Client: An exposed phenylalanine sits beside an aspartate on one helix of my target, the 50S ribosomal protein L7ae from an Oscillospiraceae bacterium. The target sequence is MPNDRFLSLLGLARRAGKISLGFDSSVGSAIKKESALILTTKDISPKSMKELRYALTQCQVDIFEIPYDIDDMRSAVGKAVRIVSVNDGGFAAQARQLLNAVKGEE

My starting nanobody, numbered sequentially along its chain, is QVQLVESGGGLVQTGGSLRLSCAASGRTFLLALMGWFRQAPGKEREFVSSIRAFGGRTFYANSVKGRFTISRDNAKNTVYLQMNSLKAEDTAVYYCAAKSWGPESSSIEEGFDYWGQGTQVTVSS

The two are predicted to dock like this:
Amino acid sequence: MPNDRFLSLLGLARRAGKISLGFDSSVGSAIKKESALILTTKDISPKSMKELRYALTQCQVDIFEIPYDIDDMRSAVGKAVRIVSVNDGGFAAQARQLLNAVKGEE
Amino acid sequence: QVQLVESGGGLVQTGGSLRLSCAASGRTFLLALMGWFRQAPGKEREFVSSIRAFGGRTFYANSVKGRFTISRDNAKNTVYLQMNSLKAEDTAVYYCAAKSWGPESSSIEEGFDYWGQGTQVTVSS
């Protein structure tokens, strides 16, 4: 999926300083109420998902699974992570729209 | 938000053993890392050991490796420090500490947000 519009959006969000990468940073952003959306890759383990939901117990943020793996994330945001936080409402809204289109095609 | 309560301190002879406990209460889901620091009279507080909330990964100061073991009981939100082969230089007030989720950092010895009141450990000859 090279040149994917969704992955390109994540790259833009990172360059704008509006994305947190990895479990610890993403949860930290959610706890600070900086997170507009949490994204998890398709290859996240059930154990990691359970740990994520526990750490977010009192956070009001949506968690969306995306149809990409850790290698796609390395390409898009420059770090091999399975969890990211989108920390901007505009980027999050665009991400949600692109995810709806992707889920309809896949 | 989180309270930490240490127990298990006391007086022990050189070569002896002691087990410290730290019970966490409150919003314990906030905690990424729990651990132990110590402060001897006239010295700076120093890192002793820590353990991550998930995965069980542990970290130790060089001065205690092989003698101290940290462990965690997730059901009780309690962290333990088993201290064996105790030496006079282990005499200190031992503090439980915890670190919230946040930006990943290379330092596992800094940025602890919550602290207990401390428990005295005295090692006599």

How do they meet?

Consultant: All structures and outcomes here come from prediction, not measurement, and may not reflect real binding. That phenylalanine is the target's Phe23. The binder's Trp101, in CDR3, lies against it and against Asp24, Val27, Ile31 and Ala55. Binder Gly102 makes backbone hydrogen bonds to target Asp24 and Ser25, while binder Glu104 touches Asp24, hydrogen-bonds to Ser25 and pairs with Lys79. In CDR2, Arg52 forms a salt bridge with target Asp24, and Phe54 meets target Phe23, Glu51 and Tyr54. In CDR1, Phe29 covers target Tyr54, Thr57 and Gln58, and Leu30 rests on target Ile31.

Client: Is the binder variant Arg27Ser/Phe54Arg predicted to strengthen or weaken binding?

Consultant: It is predicted to strengthen it, and becomes the reference, the design that further mutations are made on and compared with. Arg27 only grazes target Gln58, and serine has no steady contact. Arg54 gives up target Tyr54 but stays against Phe23 and Glu51, adding a salt bridge to Glu51 and a hydrogen bond to Ser48. Binder Leu30 loses target Ile31. The new polar bonds plausibly explain the gain, though the two mutations come together.

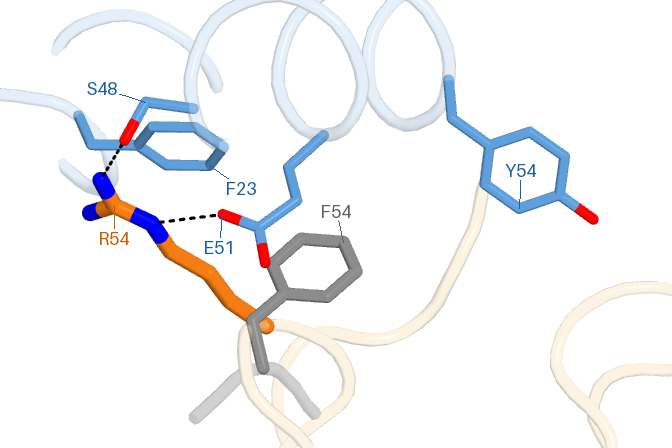
Phe54Arg near target Phe23, Ser48, Glu51 and Tyr54, with the old side chain gray, the new one orange and target residues blue. In every panel, a dashed line is a polar contact in that particular model; the text counts only contacts that most of the models share.

Client: Is Gly55Leu likely to be harmful to binding?

Consultant: Yes, likely very harmful. The backbone of this CDR2 glycine hydrogen-bonds to target Glu51, and with leucine the binder has no reliable placement. Glycine may permit a turn that leucine strains.

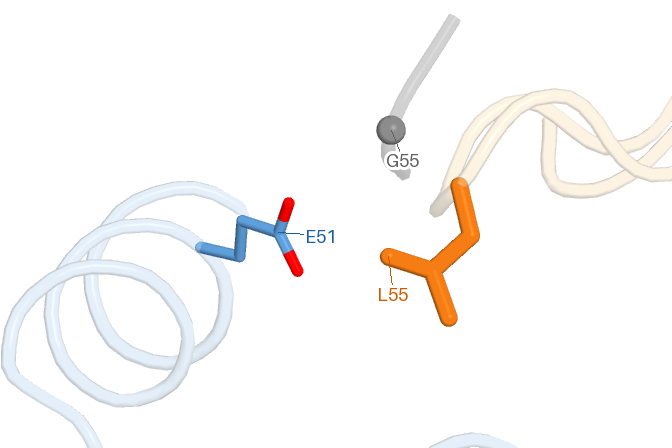
Gly55Leu beside target Glu51.

Client: Is Thr28Ser/Gly102Tyr expected to be affinity-enhancing or affinity-reducing?

Consultant: It is expected to be strongly reducing. In the reference, Thr28 brushes target Gln58 and Gly102 bonds backbone to backbone with target Asp24. The variant has no convincing binding mode. A ring may not fit so near the helix, but this pair cannot separate the mutations.

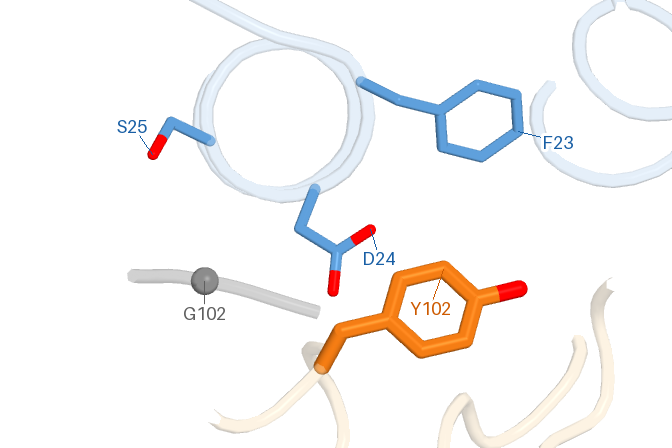
Gly102Tyr laid onto the reference pose, near target Phe23, Asp24 and Ser25.

Client: Does the prediction have Arg54Lys strengthening or weakening binding?

Consultant: Weakening it. Lysine keeps the charge and still touches target Phe23, but loses Glu51 and Ser48. Charge alone seems insufficient; arginine's longer reach and broad, hydrogen-bonding tip probably let it engage both.

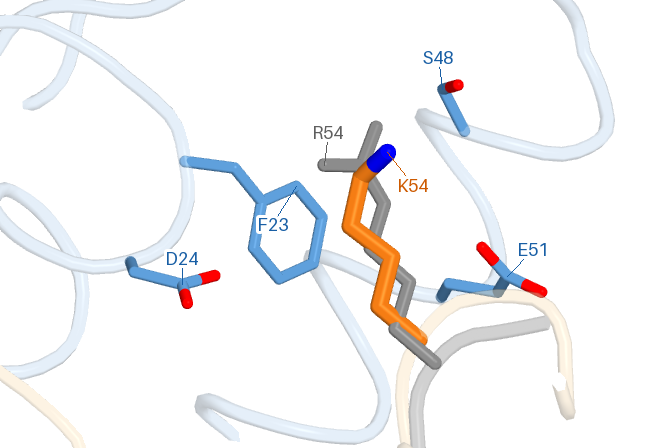
Arg54Lys among target Phe23, Asp24, Ser48 and Glu51.

Client: Is Phe29Tyr/Leu30Arg likely to hurt binding?

Consultant: Yes, likely a great deal. In this reference, Phe29 lies on target Ile31 and Leu30 on target Tyr54, and the variant cannot be placed with confidence. Adding a hydroxyl and a charge may spoil a largely hydrophobic contact, though either could be responsible.

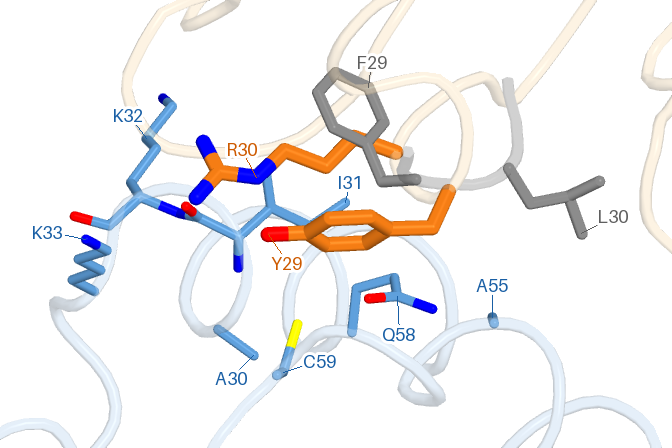
Phe29Tyr/Leu30Arg laid onto the reference pose, near target Ile31, Ala55 and Gln58.

Client: Should I expect Thr28Val to enhance or reduce affinity?

Consultant: Expect a large enhancement, and this variant becomes the reference. Threonine skims target Gln58, whereas valine skims target Tyr54. Binder Leu30 regains target Ile31, and Phe29 lies over Tyr54, Thr57 and Gln58. Valine's own contact is too light to explain the gain, so replacing a hydroxyl with a methyl may work by settling CDR1.

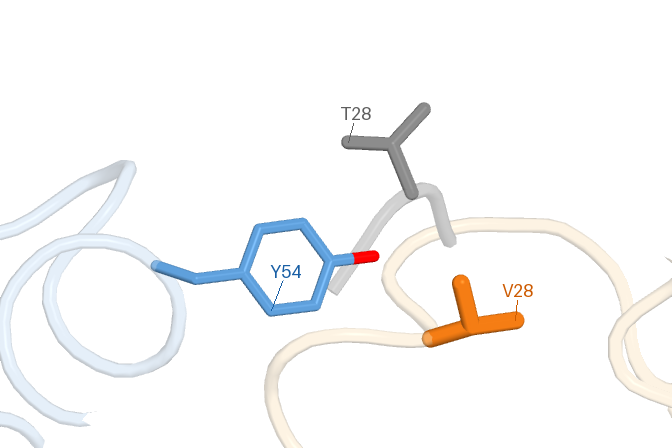
Thr28Val near target Tyr54, with the old binder laid onto the new pose.

Client: Is Gly102Tyr alone predicted to strengthen or weaken binding?

Consultant: It is predicted to weaken it greatly. Glycine's backbone bond to target Asp24 gives way to an uncertain pose. Here the mutation is isolated, supporting the idea that this close approach leaves no room for a ring.

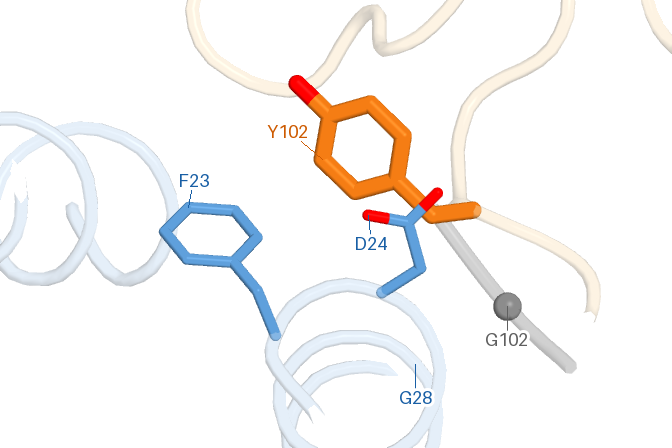
Gly102Tyr laid onto the reference pose, near target Phe23, Asp24 and Gly28.

Client: Is Phe29Met likely to be harmful?

Consultant: No, it is likely neutral for binding, and the reference keeps phenylalanine. Methionine retains target Tyr54 and Gln58 but loses Thr57, while binder Ser27 gains a hydrogen bond to Gln58. A flexible hydrophobic chain apparently can stand in for the ring.

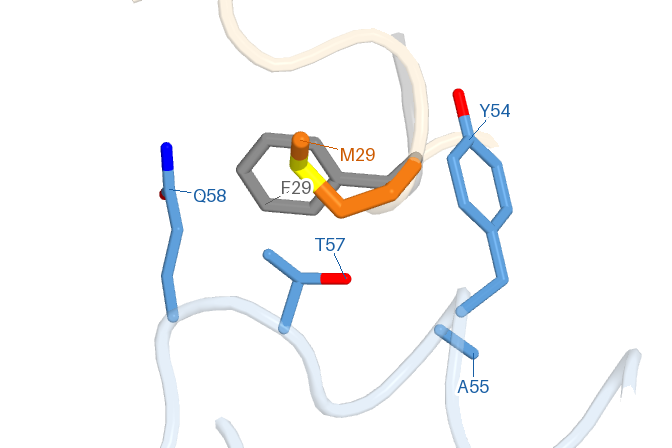
Phe29Met beside target Tyr54, Ala55, Thr57 and Gln58.

Client: Is Ala32Arg/Arg52Glu expected to raise or lower affinity?

Consultant: It is expected to lower it sharply, with no dependable pose. Ala32, in CDR1, has no steady target contact, but Arg52 pairs with target Asp24. Glutamate would turn that attraction into repulsion, although the bulk added at 32 may also matter.

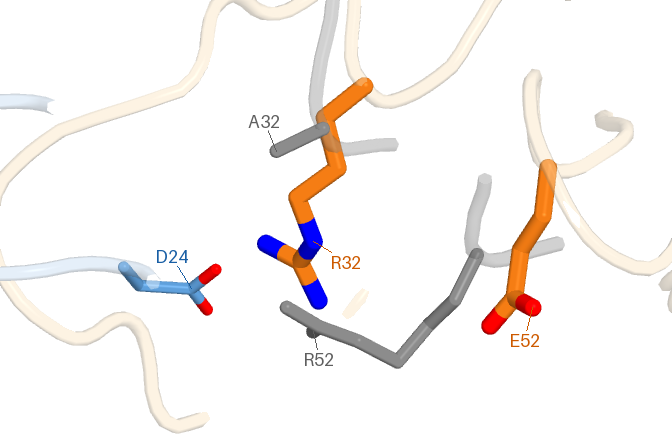
Ala32Arg/Arg52Glu with target Asp24.

Client: Is binding predicted to be stronger or weaker with Arg54Met?

Consultant: Much weaker in the prediction, which leaves the binder's position unresolved. Methionine could mimic arginine's stalk against target Phe23, but cannot supply the salt bridge to Glu51 or the same hydrogen bond to Ser48.

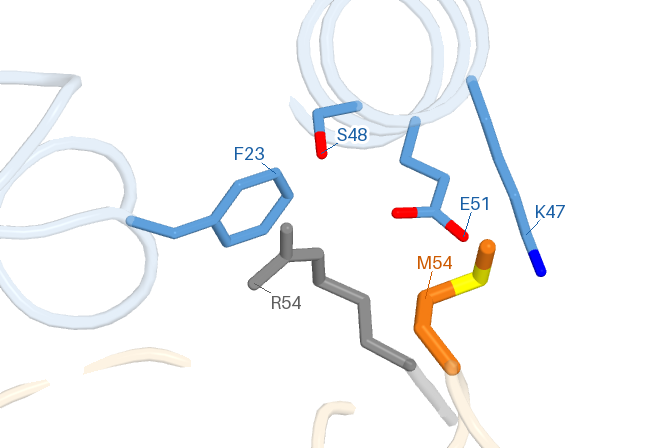
Arg54Met laid onto the reference pose, near target Phe23, Ser48 and Glu51.

Client: Is Ser27Asp/Gly102Asn likely to damage binding?

Consultant: Yes, likely severely, and no clear pose emerges. Ser27 only brushes target Gln58, while Gly102 holds the backbone bond to target Asp24. Crowding at 102 is my suspicion, but the new charge at 27 is not cleared.

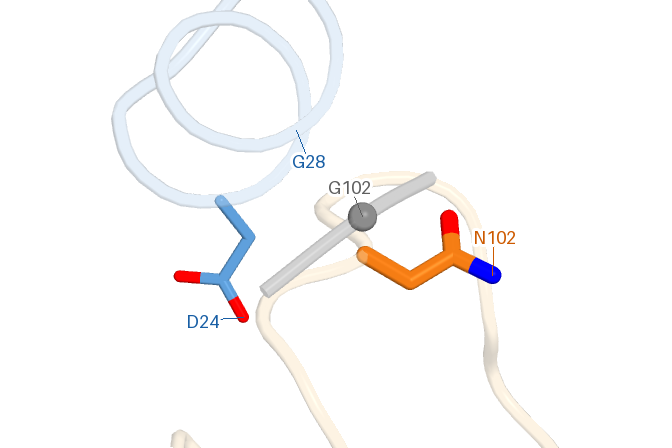
Gly102Asn laid onto the reference pose, near target Asp24 and Gly28.

Client: Is the reversion Arg54Phe expected to enhance or reduce affinity?

Consultant: It is expected to reduce it greatly. The ring still lies against target Phe23 and Glu51, but the salt bridge and the hydrogen bond to Ser48 disappear. This isolates position 54 and suggests that those polar bonds are arginine's advantage.

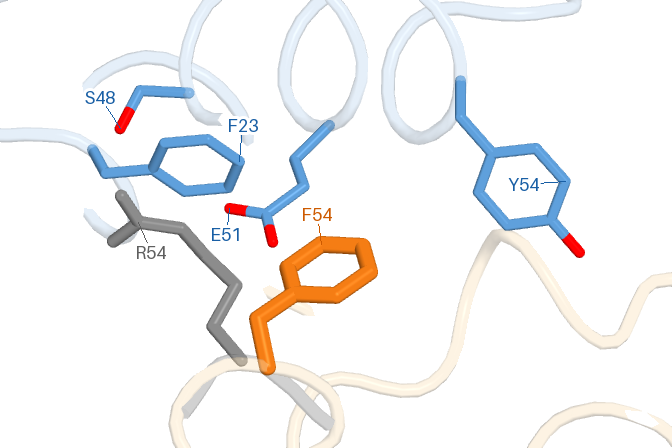
Arg54Phe among target Phe23, Ser48, Glu51 and Tyr54.

Client: Is Phe29Ile/Arg54Leu predicted to strengthen or weaken binding?

Consultant: It is predicted to weaken it greatly. Ile29 only skims target Tyr54, Ala55, Thr57 and Gln58, where phenylalanine makes firm contact with all but Ala55. Leu54 touches target Phe23, Glu51 and Tyr54 without arginine's polar bonds. Both losses could contribute.

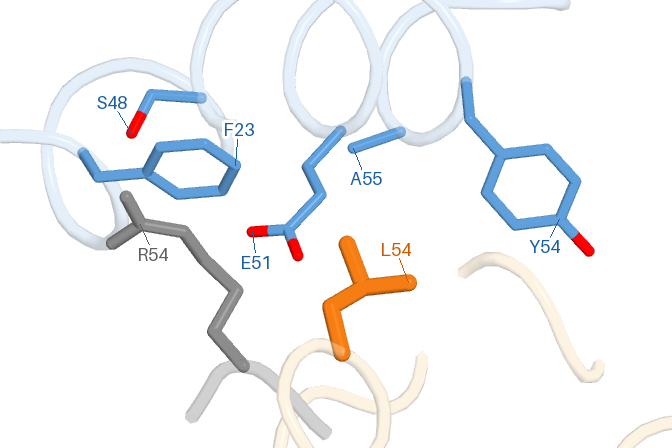
Arg54Leu near target Phe23, Ser48, Glu51 and Tyr54.

Client: Is Arg54His/Gly102Asn likely to be harmful to binding?

Consultant: Yes, likely very harmful, with no trustworthy placement. Histidine is shorter than arginine and mostly uncharged, so probably a poor partner for target Glu51. Asparagine may crowd the backbone bond to target Asp24. Their effects cannot be separated.

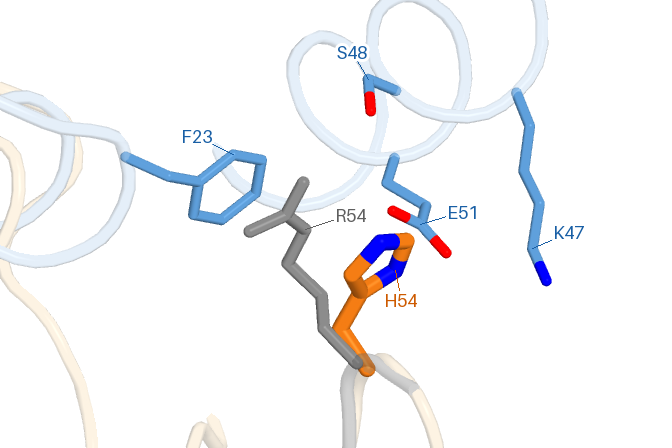
Arg54His laid onto the reference pose, near target Phe23, Ser48 and Glu51.

Client: Is Leu30Phe/Ala32Asn expected to be affinity-enhancing or affinity-reducing?

Consultant: It is expected to be strongly reducing, and the pose is uncertain. Leu30 fits against target Ile31, while Ala32 has no lasting target contact. Both replacements are larger, so either might disturb the seating of CDR1.

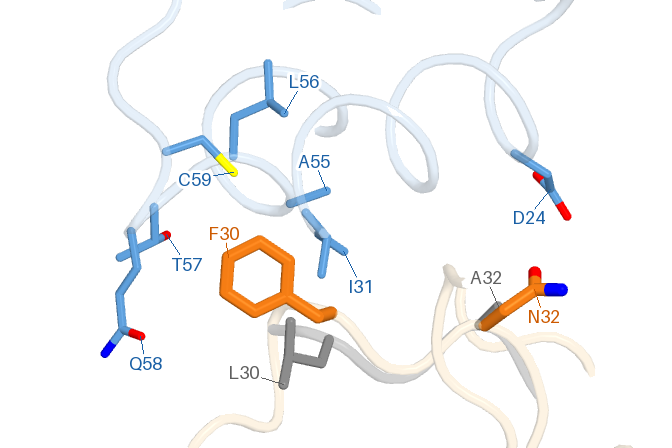
Leu30Phe/Ala32Asn laid onto the reference pose, near target Asp24, Ile31 and Ala55.

Client: Does Gly102Arg/Glu104Ala strengthen or weaken predicted binding?

Consultant: It weakens predicted binding greatly and yields no settled pose. In the reference, Glu104 sits near the like charge of target Asp24, so removing it looks attractive. Any relief may be outweighed by placing arginine where Gly102 meets the target's backbone.

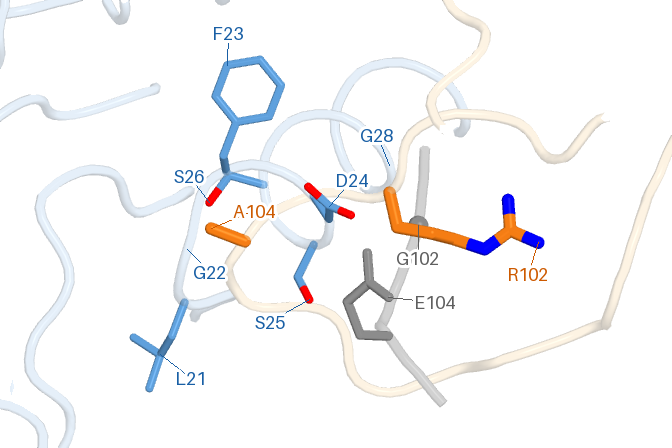
Gly102Arg/Glu104Ala laid onto the reference pose, near target Phe23, Asp24 and Ser25.

Client: Is Pro103Tyr likely to hurt binding?

Consultant: Yes, likely a great deal, and the binder cannot be reliably positioned. Proline only grazes target Ser25, which does not explain such a loss. Its rigid ring may hold CDR3 in shape for Trp101 and Gly102.

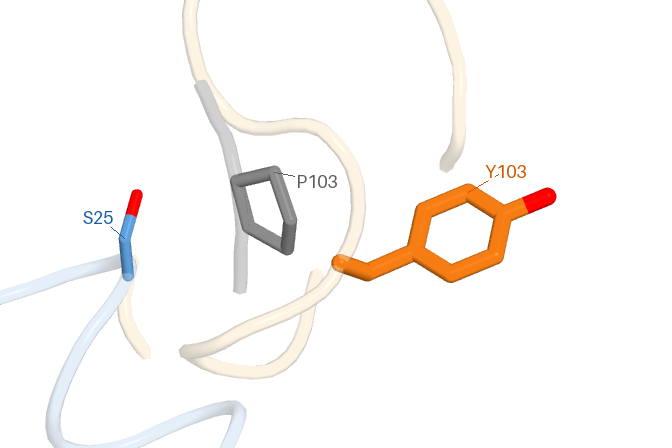
Pro103Tyr laid onto the reference pose, near target Ser25.

Client: Is Phe29Leu/Arg54Lys expected to raise or lower affinity?

Consultant: It is expected to lower it sharply, without a credible pose. Lysine alone already loses target Glu51 and Ser48 in an earlier reference. Leucine may add to that by covering target Tyr54, Thr57 and Gln58 less well than phenylalanine.

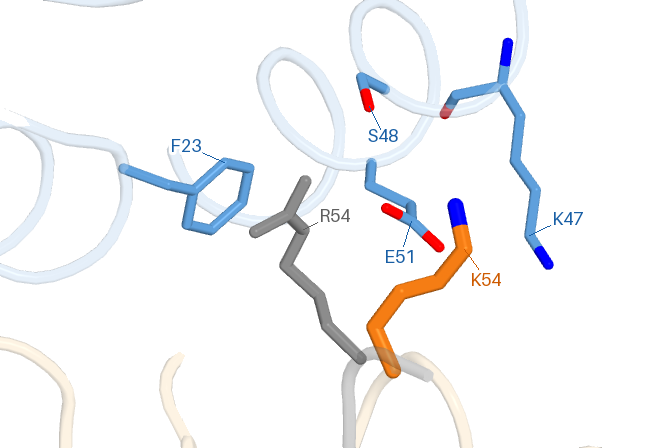
Arg54Lys laid onto the reference pose, near target Phe23, Ser48 and Glu51.

Client: Is Gly102Val/Glu104Gly predicted to strengthen or weaken binding?

Consultant: It is predicted to weaken it greatly, and the pose is unresolved. Branched valine may obstruct the backbone bond to target Asp24. Glycine at 104 removes the like charge near Asp24 but could loosen the loop.

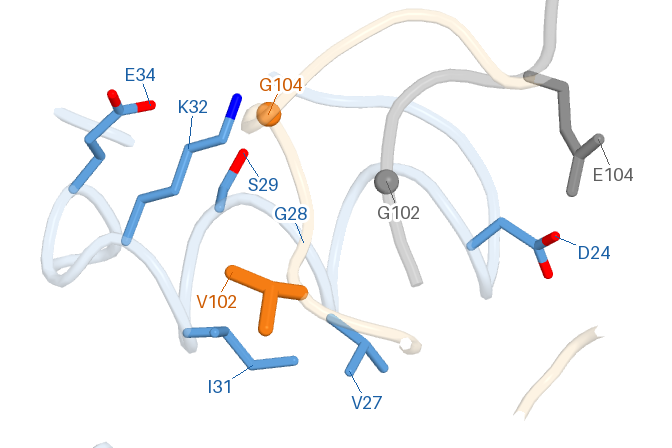
Gly102Val/Glu104Gly laid onto the reference pose, near target Asp24, Val27 and Gly28.

Client: Which design comes out best overall?

Consultant: The one carrying Arg27Ser/Thr28Val/Phe54Arg. It is predicted to bind far better than the start, with moderate confidence in its interface. Its sequence is QVQLVESGGGLVQTGGSLRLSCAASGSVFLLALMGWFRQAPGKEREFVSSIRARGGRTFYANSVKGRFTISRDNAKNTVYLQMNSLKAEDTAVYYCAAKSWGPESSSIEEGFDYWGQGTQVTVSS

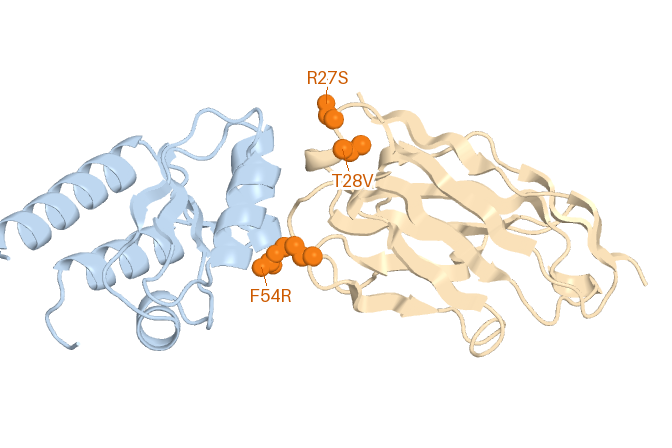
The final complex, with the target pale blue, the binder pale orange and side chains that differ from the start as orange spheres.

Client: What does this target want from a binder?

Consultant: The predictions favor a hydrophobic center with well-matched polar partners. Binder Trp101 covers the patch around target Phe23, Val27, Ile31 and Ala55, though no variant tests it. Arginine at binder 54 engages target Glu51 and Ser48 while lying against Phe23, and Arg52 pairs with target Asp24. CDR1 does best with valine at 28, phenylalanine or methionine at 29 over target Tyr54 and Gln58, and leucine at 30 against target Ile31.

They also favor keeping the binder's Gly55, Gly102 and Pro103, probably for loop shape and close backbone approach. Avoid larger residues there, lysine or hydrophobic substitutes at 54, and probably an acid at 52. Whether removing the charge of binder Glu104 helps stays open, since every variant that does so also changes Gly102.